# Nanobody edits against a Rhodopseudomonas gpW family head-tail joining protein

Target: MANLIVINGVSVDLDEPCAVVAALKRAEMEITLGGGVIAARFEDHEVSWTAANLSRLQDMIADYERKCAAAQGLRTRYAKRLRFVR

Starting nanobody, numbered sequentially along the chain: QVQLQESGGGLVQAGGSLRLSCAASGSISSFLVMGWYRQAPGKQRELVAHSYRTGTLYYADSVKGRFTISRDNAKNTVYLQMNSLKPEDTAVYYCNALKDGRHERNEEYWGQGTQVTVSS

Predicted complex (target, then binder):
């Protein structure tokens, strides 16, 4: 069962966090460049972003960036590469 | 700059098949999702199918079991195989892609559309 978010007419699966990041960053760019309101529709609710509350969108982007990294097997806690020490 | 080019549309009898192609001018490995939308006259554009780079697929309920989306990474092309076509499938079909832009501008790309007409 797909759990879609619709952002500015483009649908992405919330279980695909890397695609969610890309769609959210596109929304951020459009607000930054043109102003106005971008709405995102979840299955059970809707949120809207403007220049005035852009920080809420940026927080969501950061959250999904962490989820994207986790899905790719990247662990931020181990950001330094693990090497055999000499 | 990536361009998307659709092909494969046309006129077909109900029950027939068509295969749409969406060729990208660059590597599709940078696209997190590619897929197809369609718009019939007087109706809103609707999502038909998505193919995510992860392998996840999505189909609208109206096309499940009849349409199949696939990727050919070597040819940088996404396909939509449309079987058991119905007059209700008549629309302009648009290819869409969302690029991974972590270190670049995030970009969404649309093709120009290809007409599919299903006669009864």

All structures and effects described here are computed, and none rests on a binding measurement.

## E108A

Predicted affinity is lower than for the starting design. In the binder's CDR3, Glu108 lies against target Arg26 and forms a salt bridge with it. With alanine there, no reliable complex is predicted. A methyl group is probably too short to cover the arginine, and it offers no charge in exchange.

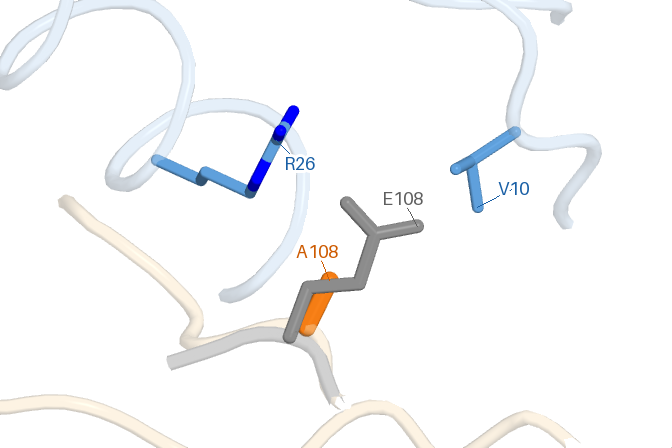
E108A, overlaid on the earlier pose near target Val10 and Arg26, with the old side chain gray, the new one orange and target residues blue. These views use one predicted model apiece and draw its polar contacts as dashes; a bond that most other predictions lack is treated as absent in the text.

## V33F

This variant is predicted to bind more weakly than the starting design. Val33, in CDR1, only grazes Ala19 on a target helix. The phenylalanine variant has no dependable pose, so its contacts cannot be read, but the ring may need more room than this spot offers.

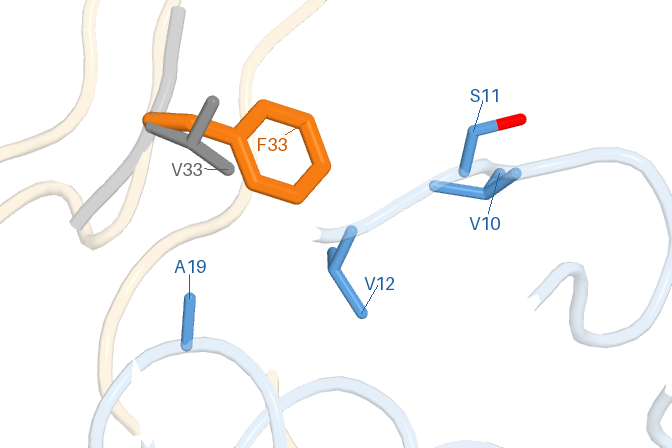
V33F, overlaid on the earlier pose near target Val10, Ser11, Val12 and Ala19.

## L98P

Proline at this CDR3 position is computed to be unfavorable. Leu98 rests on target Ala22 and Ala23, a small nonpolar patch of helix that suits an aliphatic side chain. The variant cannot be placed on the target with confidence. Proline has less reach and restricts the backbone, and either could disturb the fit.

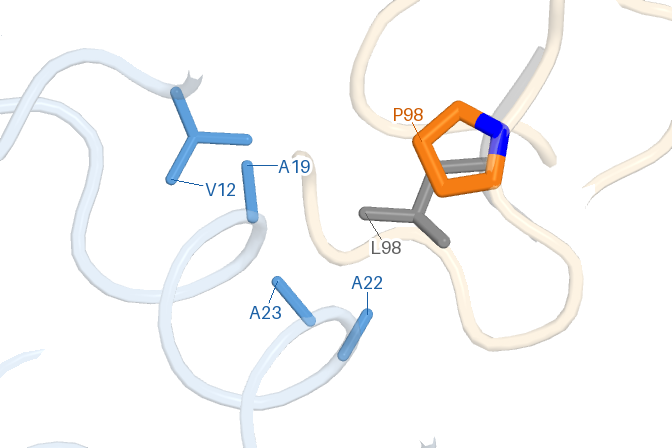
L98P, overlaid on the earlier pose near target Val12, Ala19, Ala22 and Ala23.

## L98F

Predicted affinity falls with phenylalanine too, and the binding mode is again uncertain. The edit keeps a hydrophobic side chain at the site facing target Ala22 and Ala23, which suggests that shape also matters there. The starting design remains the running best.

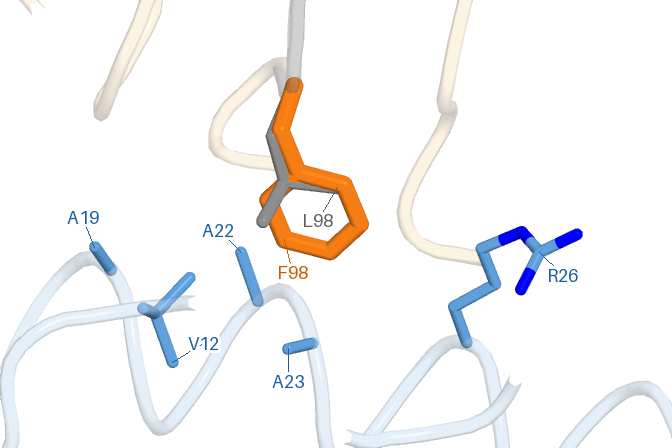
L98F, overlaid on the earlier pose near target Ala19, Ala22, Ala23 and Arg26.

## T56K

The variant is predicted to bind more tightly and becomes the running best. In CDR2, Thr56 hydrogen-bonds to target Glu16. Lysine gives up that bond but lies along Glu16 and reaches target Asp13 to form a salt bridge. With Asp15 also nearby, this stretch of the target is acidic, and a long, positively charged side chain likely complements it better.

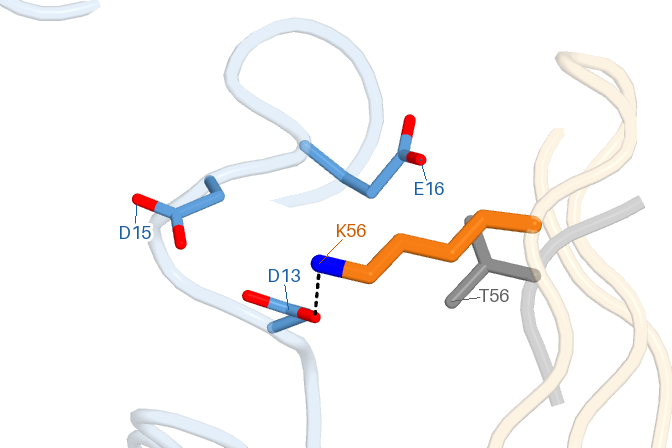
T56K beside target Asp13, Asp15 and Glu16.

## N106G+E108I

Predicted affinity rises sharply, and both CDR3 edits are carried forward with T56K. Asn106 has no stable contact with the target, whereas the backbone of Gly106 hydrogen-bonds to the backbone of target Ala22 and to Arg26. Glycine's flexibility and lack of a side chain may let the loop settle closer to the helix.

In the T56K design, Glu108 touches target Val10 and Arg26 and pairs with the arginine's charge, but it also sits near the like-charged target Glu30. Ile108 keeps the packing and sheds both the salt bridge and the repulsion, so a charge is evidently not required here.

Neighbors shift as well. Binder Leu98 moves from Ala23 toward Ala19, Leu32 leaves Cys18, and Glu104 pairs with target Lys25 while approaching target Glu65. Because the edits arrive together, the gain cannot be assigned to either one.

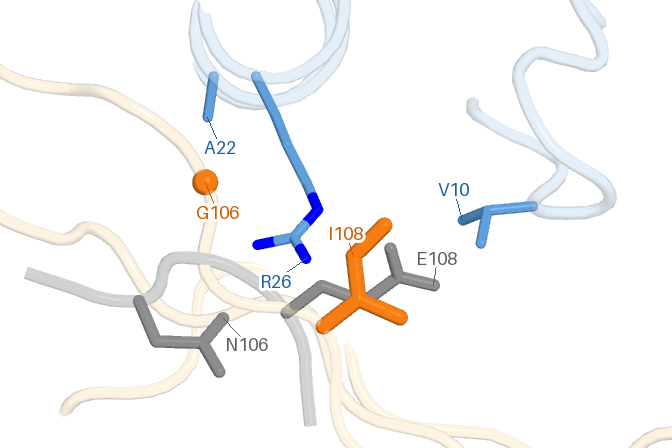
N106G+E108I beside target Val10, Ala22 and Arg26.

## L32I

This CDR1 edit is computed to be unfavorable and is dropped. Leu32 sits against target Ala19, and isoleucine touches both Ala19 and Cys18. Binder Leu98 also picks up Val10. However, binder His50 no longer packs against Ser11, and the salt bridges from binder Lys56 to Asp15 and Glu104 to Lys25 disappear. The β-branched side chain may shift the binder enough to cost more elsewhere than it gains locally.

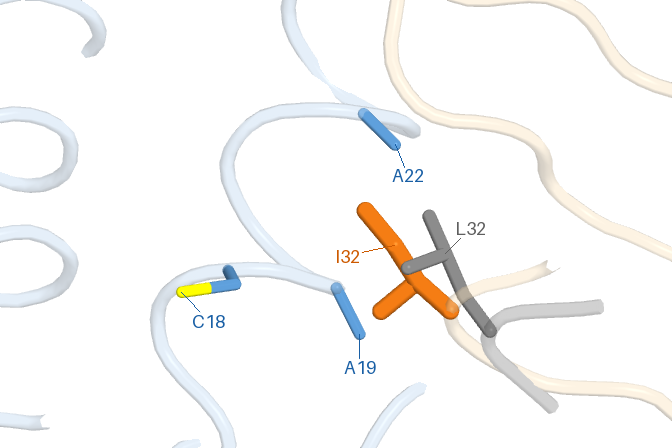
L32I beside target Cys18, Ala19 and Ala22.

## I108M

With methionine, predicted affinity is lower than for the running best. Both side chains lie against target Val10 and Arg26, so the contacts do not explain the difference. Isoleucine is more rigid and may pay a smaller price for being held in place.

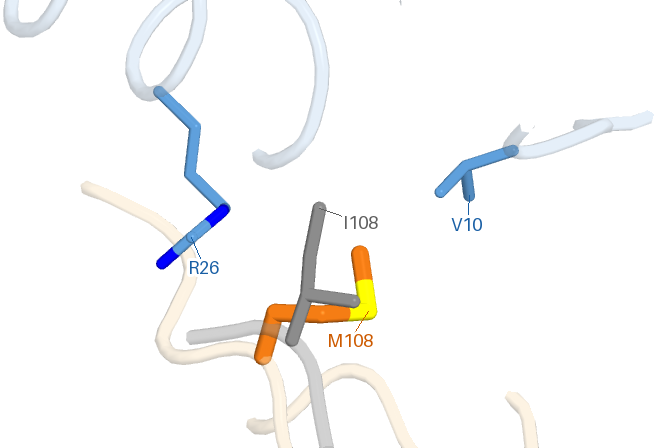
I108M beside target Val10 and Arg26.

## E104W

Predicted affinity is about unchanged, and the edit is not kept. Glu104, in CDR3, packs against target Lys25 and forms a salt bridge with it, but lies close to the negative charge of Glu65. Tryptophan exchanges all of this for nonpolar contact with target Cys18, Val21 and Cys68. The gains and losses appear to cancel.

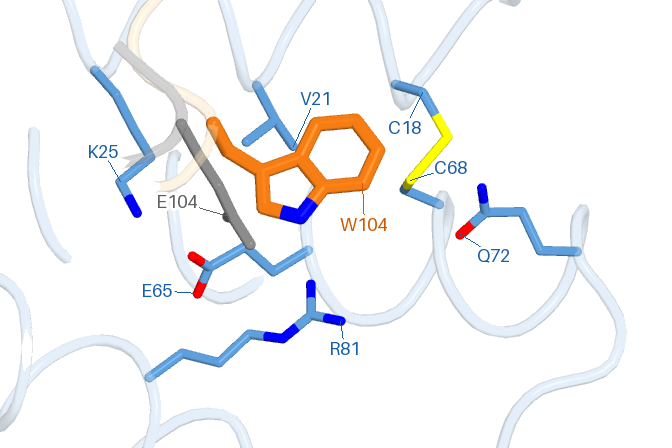
E104W among target Cys18, Val21, Lys25, Glu65 and Cys68.

## E104N

Predicted affinity is higher with asparagine, giving a new running best. Asn104 only brushes target Val21, Ala22 and Lys25, and it has neither the glutamate's salt bridge nor its repulsion from Glu65. Removing the charge may help, but tryptophan removes it too without a net gain. A small, neutral polar residue may simply be easier for the loop to accommodate, though the contacts leave this open.

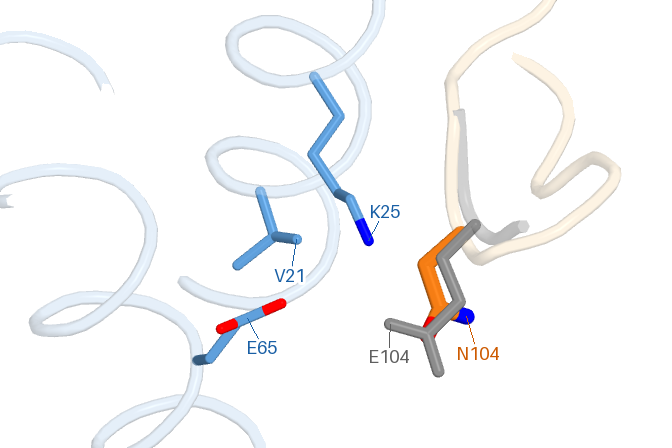
E104N near target Val21, Lys25 and Glu65.

## L98F on the E104N design

Phenylalanine is again predicted to bind more weakly, so leucine stays. In the running best, Leu98 covers target Ala19 and Ala22, while the ring lies on Ala22 and Ala23 instead. As in the starting design, the branched shape of leucine seems to fit this helical surface better than a larger, flat ring.

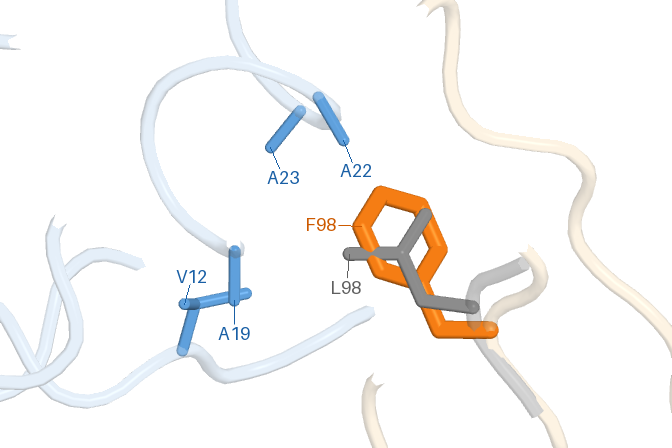
L98F beside target Val12, Ala19, Ala22 and Ala23.

## H103Q

The edit has essentially no effect on predicted affinity, and histidine is retained. This CDR3 residue hydrogen-bonds to target Lys25 through its own backbone, and glutamine does the same. A main-chain contact can survive a change of side chain, which probably accounts for the tolerance.

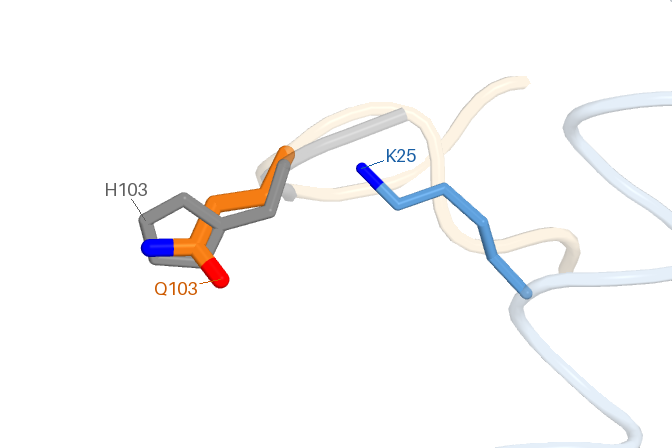
H103Q beside target Lys25.

## Y52H

Predicted affinity falls steeply relative to the running best. Tyr52, in CDR2, hydrogen-bonds to the backbone of target Asp13 and rests against Asp13, Glu16 and Ala19, spanning strand, loop and helix. The histidine variant yields no trustworthy pose. Although aromatic and able to hydrogen-bond, histidine is shorter and probably cannot do both of tyrosine's jobs.

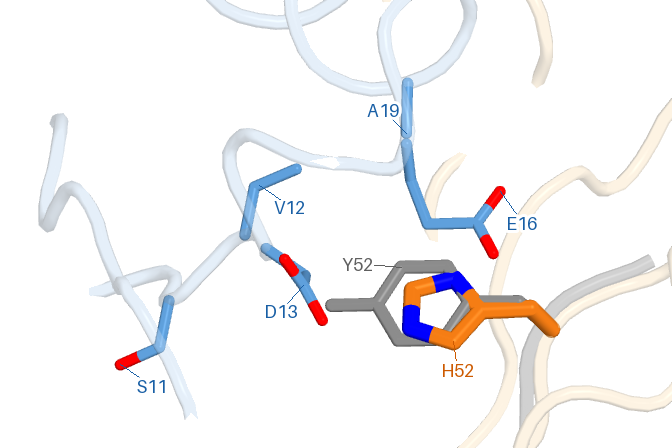
Y52H, overlaid on the earlier pose near target Ser11, Asp13, Glu16 and Ala19.

## L98G+R105Y

This pair of CDR3 edits is computed to be strongly unfavorable. Glycine makes no lasting contact where Leu98 covers target Ala19 and Ala22. Tyr105 lies against target Lys25 and Met29, as Arg105 does. Framework Tyr37 gains contact with target Val10, but binder Gly106 loses its hydrogen bond to Arg26.

Loss of the leucine is a plausible cause, given the other variants at position 98. Neither edit is tested alone, however, so the effect of R105Y is unknown.

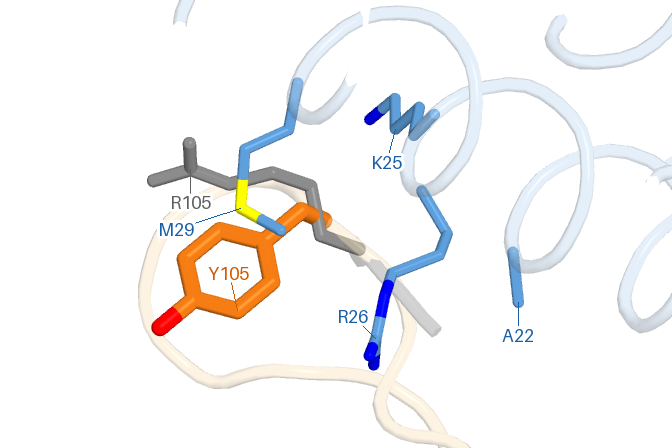
R105Y beside target Ala22, Lys25, Arg26 and Met29.

## R53V

Predicted affinity stays about level, and the running best is unchanged. Neither arginine nor valine at this CDR2 position keeps a persistent contact with the target. That likely explains why so large a change in size and charge matters so little, even right next to binder Tyr52.

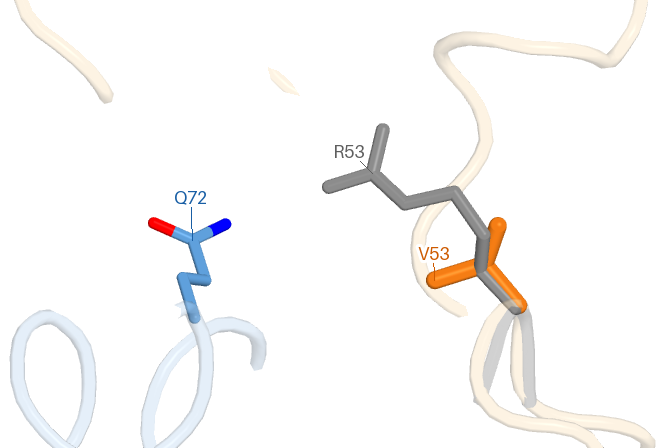
R53V with target Gln72.

## Y52L

The variant is predicted to bind far more weakly. Leucine keeps contact with target Glu16, but loses tyrosine's packing against Asp13 and Ala19 and cannot replace its hydrogen bond to the Asp13 backbone. The hydrogen bonds from binder His50 to the Ser11 backbone and from binder Gly106 to Arg26 vanish as well. Tyr52 thus appears to help seat both CDR2 and CDR3.

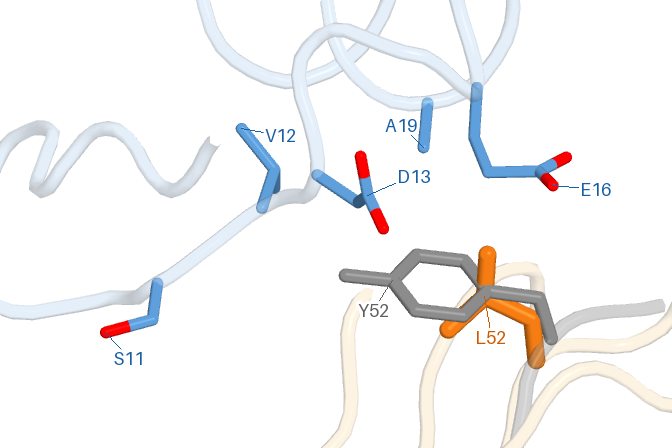
Y52L beside target Ser11, Val12, Asp13, Glu16 and Ala19.

## Y52L+I108N

Predicted affinity is far lower than for the running best, and no convincing complex emerges. The variant removes the tyrosine that holds target Asp13 and replaces the isoleucine on target Val10 and Arg26 with a polar residue. Y52L alone already causes a large predicted loss, so any added cost of I108N is unclear.

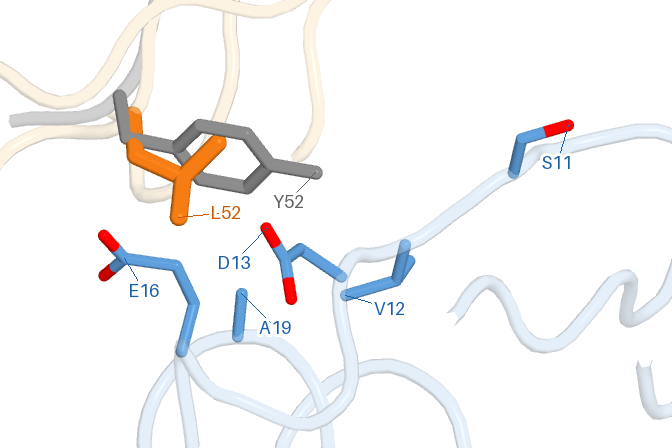
Y52L, overlaid on the earlier pose near target Ser11, Asp13, Glu16 and Ala19.

## The best design

The best design overall carries T56K+E104N+N106G+E108I. It is predicted to bind far more tightly than the starting nanobody, and its interface is modelled with confidence.

Sequence: QVQLQESGGGLVQAGGSLRLSCAASGSISSFLVMGWYRQAPGKQRELVAHSYRTGKLYYADSVKGRFTISRDNAKNTVYLQMNSLKPEDTAVYYCNALKDGRHNRGEIYWGQGTQVTVSS

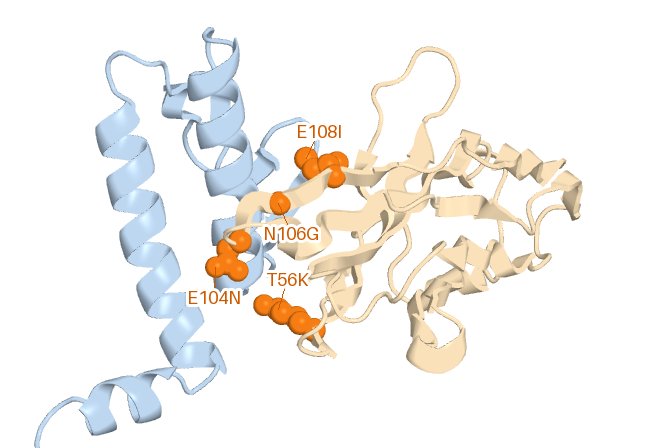
The whole final complex, with the target pale blue, the binder pale orange and side chains that differ from the start as orange spheres.

## What the target wants from a binder

Along the target's strand and acidic loop, the predictions favor tyrosine at binder position 52, which combines broad packing with a hydrogen bond to the Asp13 backbone. They also favor lysine at 56, which pairs with Asp13 and Asp15 in the best design. Around these, binder Tyr37 and His50 hydrogen-bond to the Ser11 backbone, Thr54 bonds to Glu16, and Tyr58 covers Ala2 and Leu4, though none of these is varied.

On the helix, the predictions favor well-fitted aliphatic side chains: leucine at 32 against Cys18 and Ala19, and leucine at 98 against Ala19 and Ala22. Glycine at 106, with its backbone bonds to Ala22 and Arg26, is favored together with isoleucine at 108, which covers Val10 and Arg26. Position 104 does best with small, neutral asparagine, and Arg105 rests on Lys25 and Met29. Positions 53 and 103 tolerate the substitutions tried.

The predictions argue against shorter side chains at 52, phenylalanine at 33, proline or phenylalanine at 98, and alanine at 108. Even the conservative L32I and I108M lower predicted affinity, so hydrophobic residues need the right shape for this surface.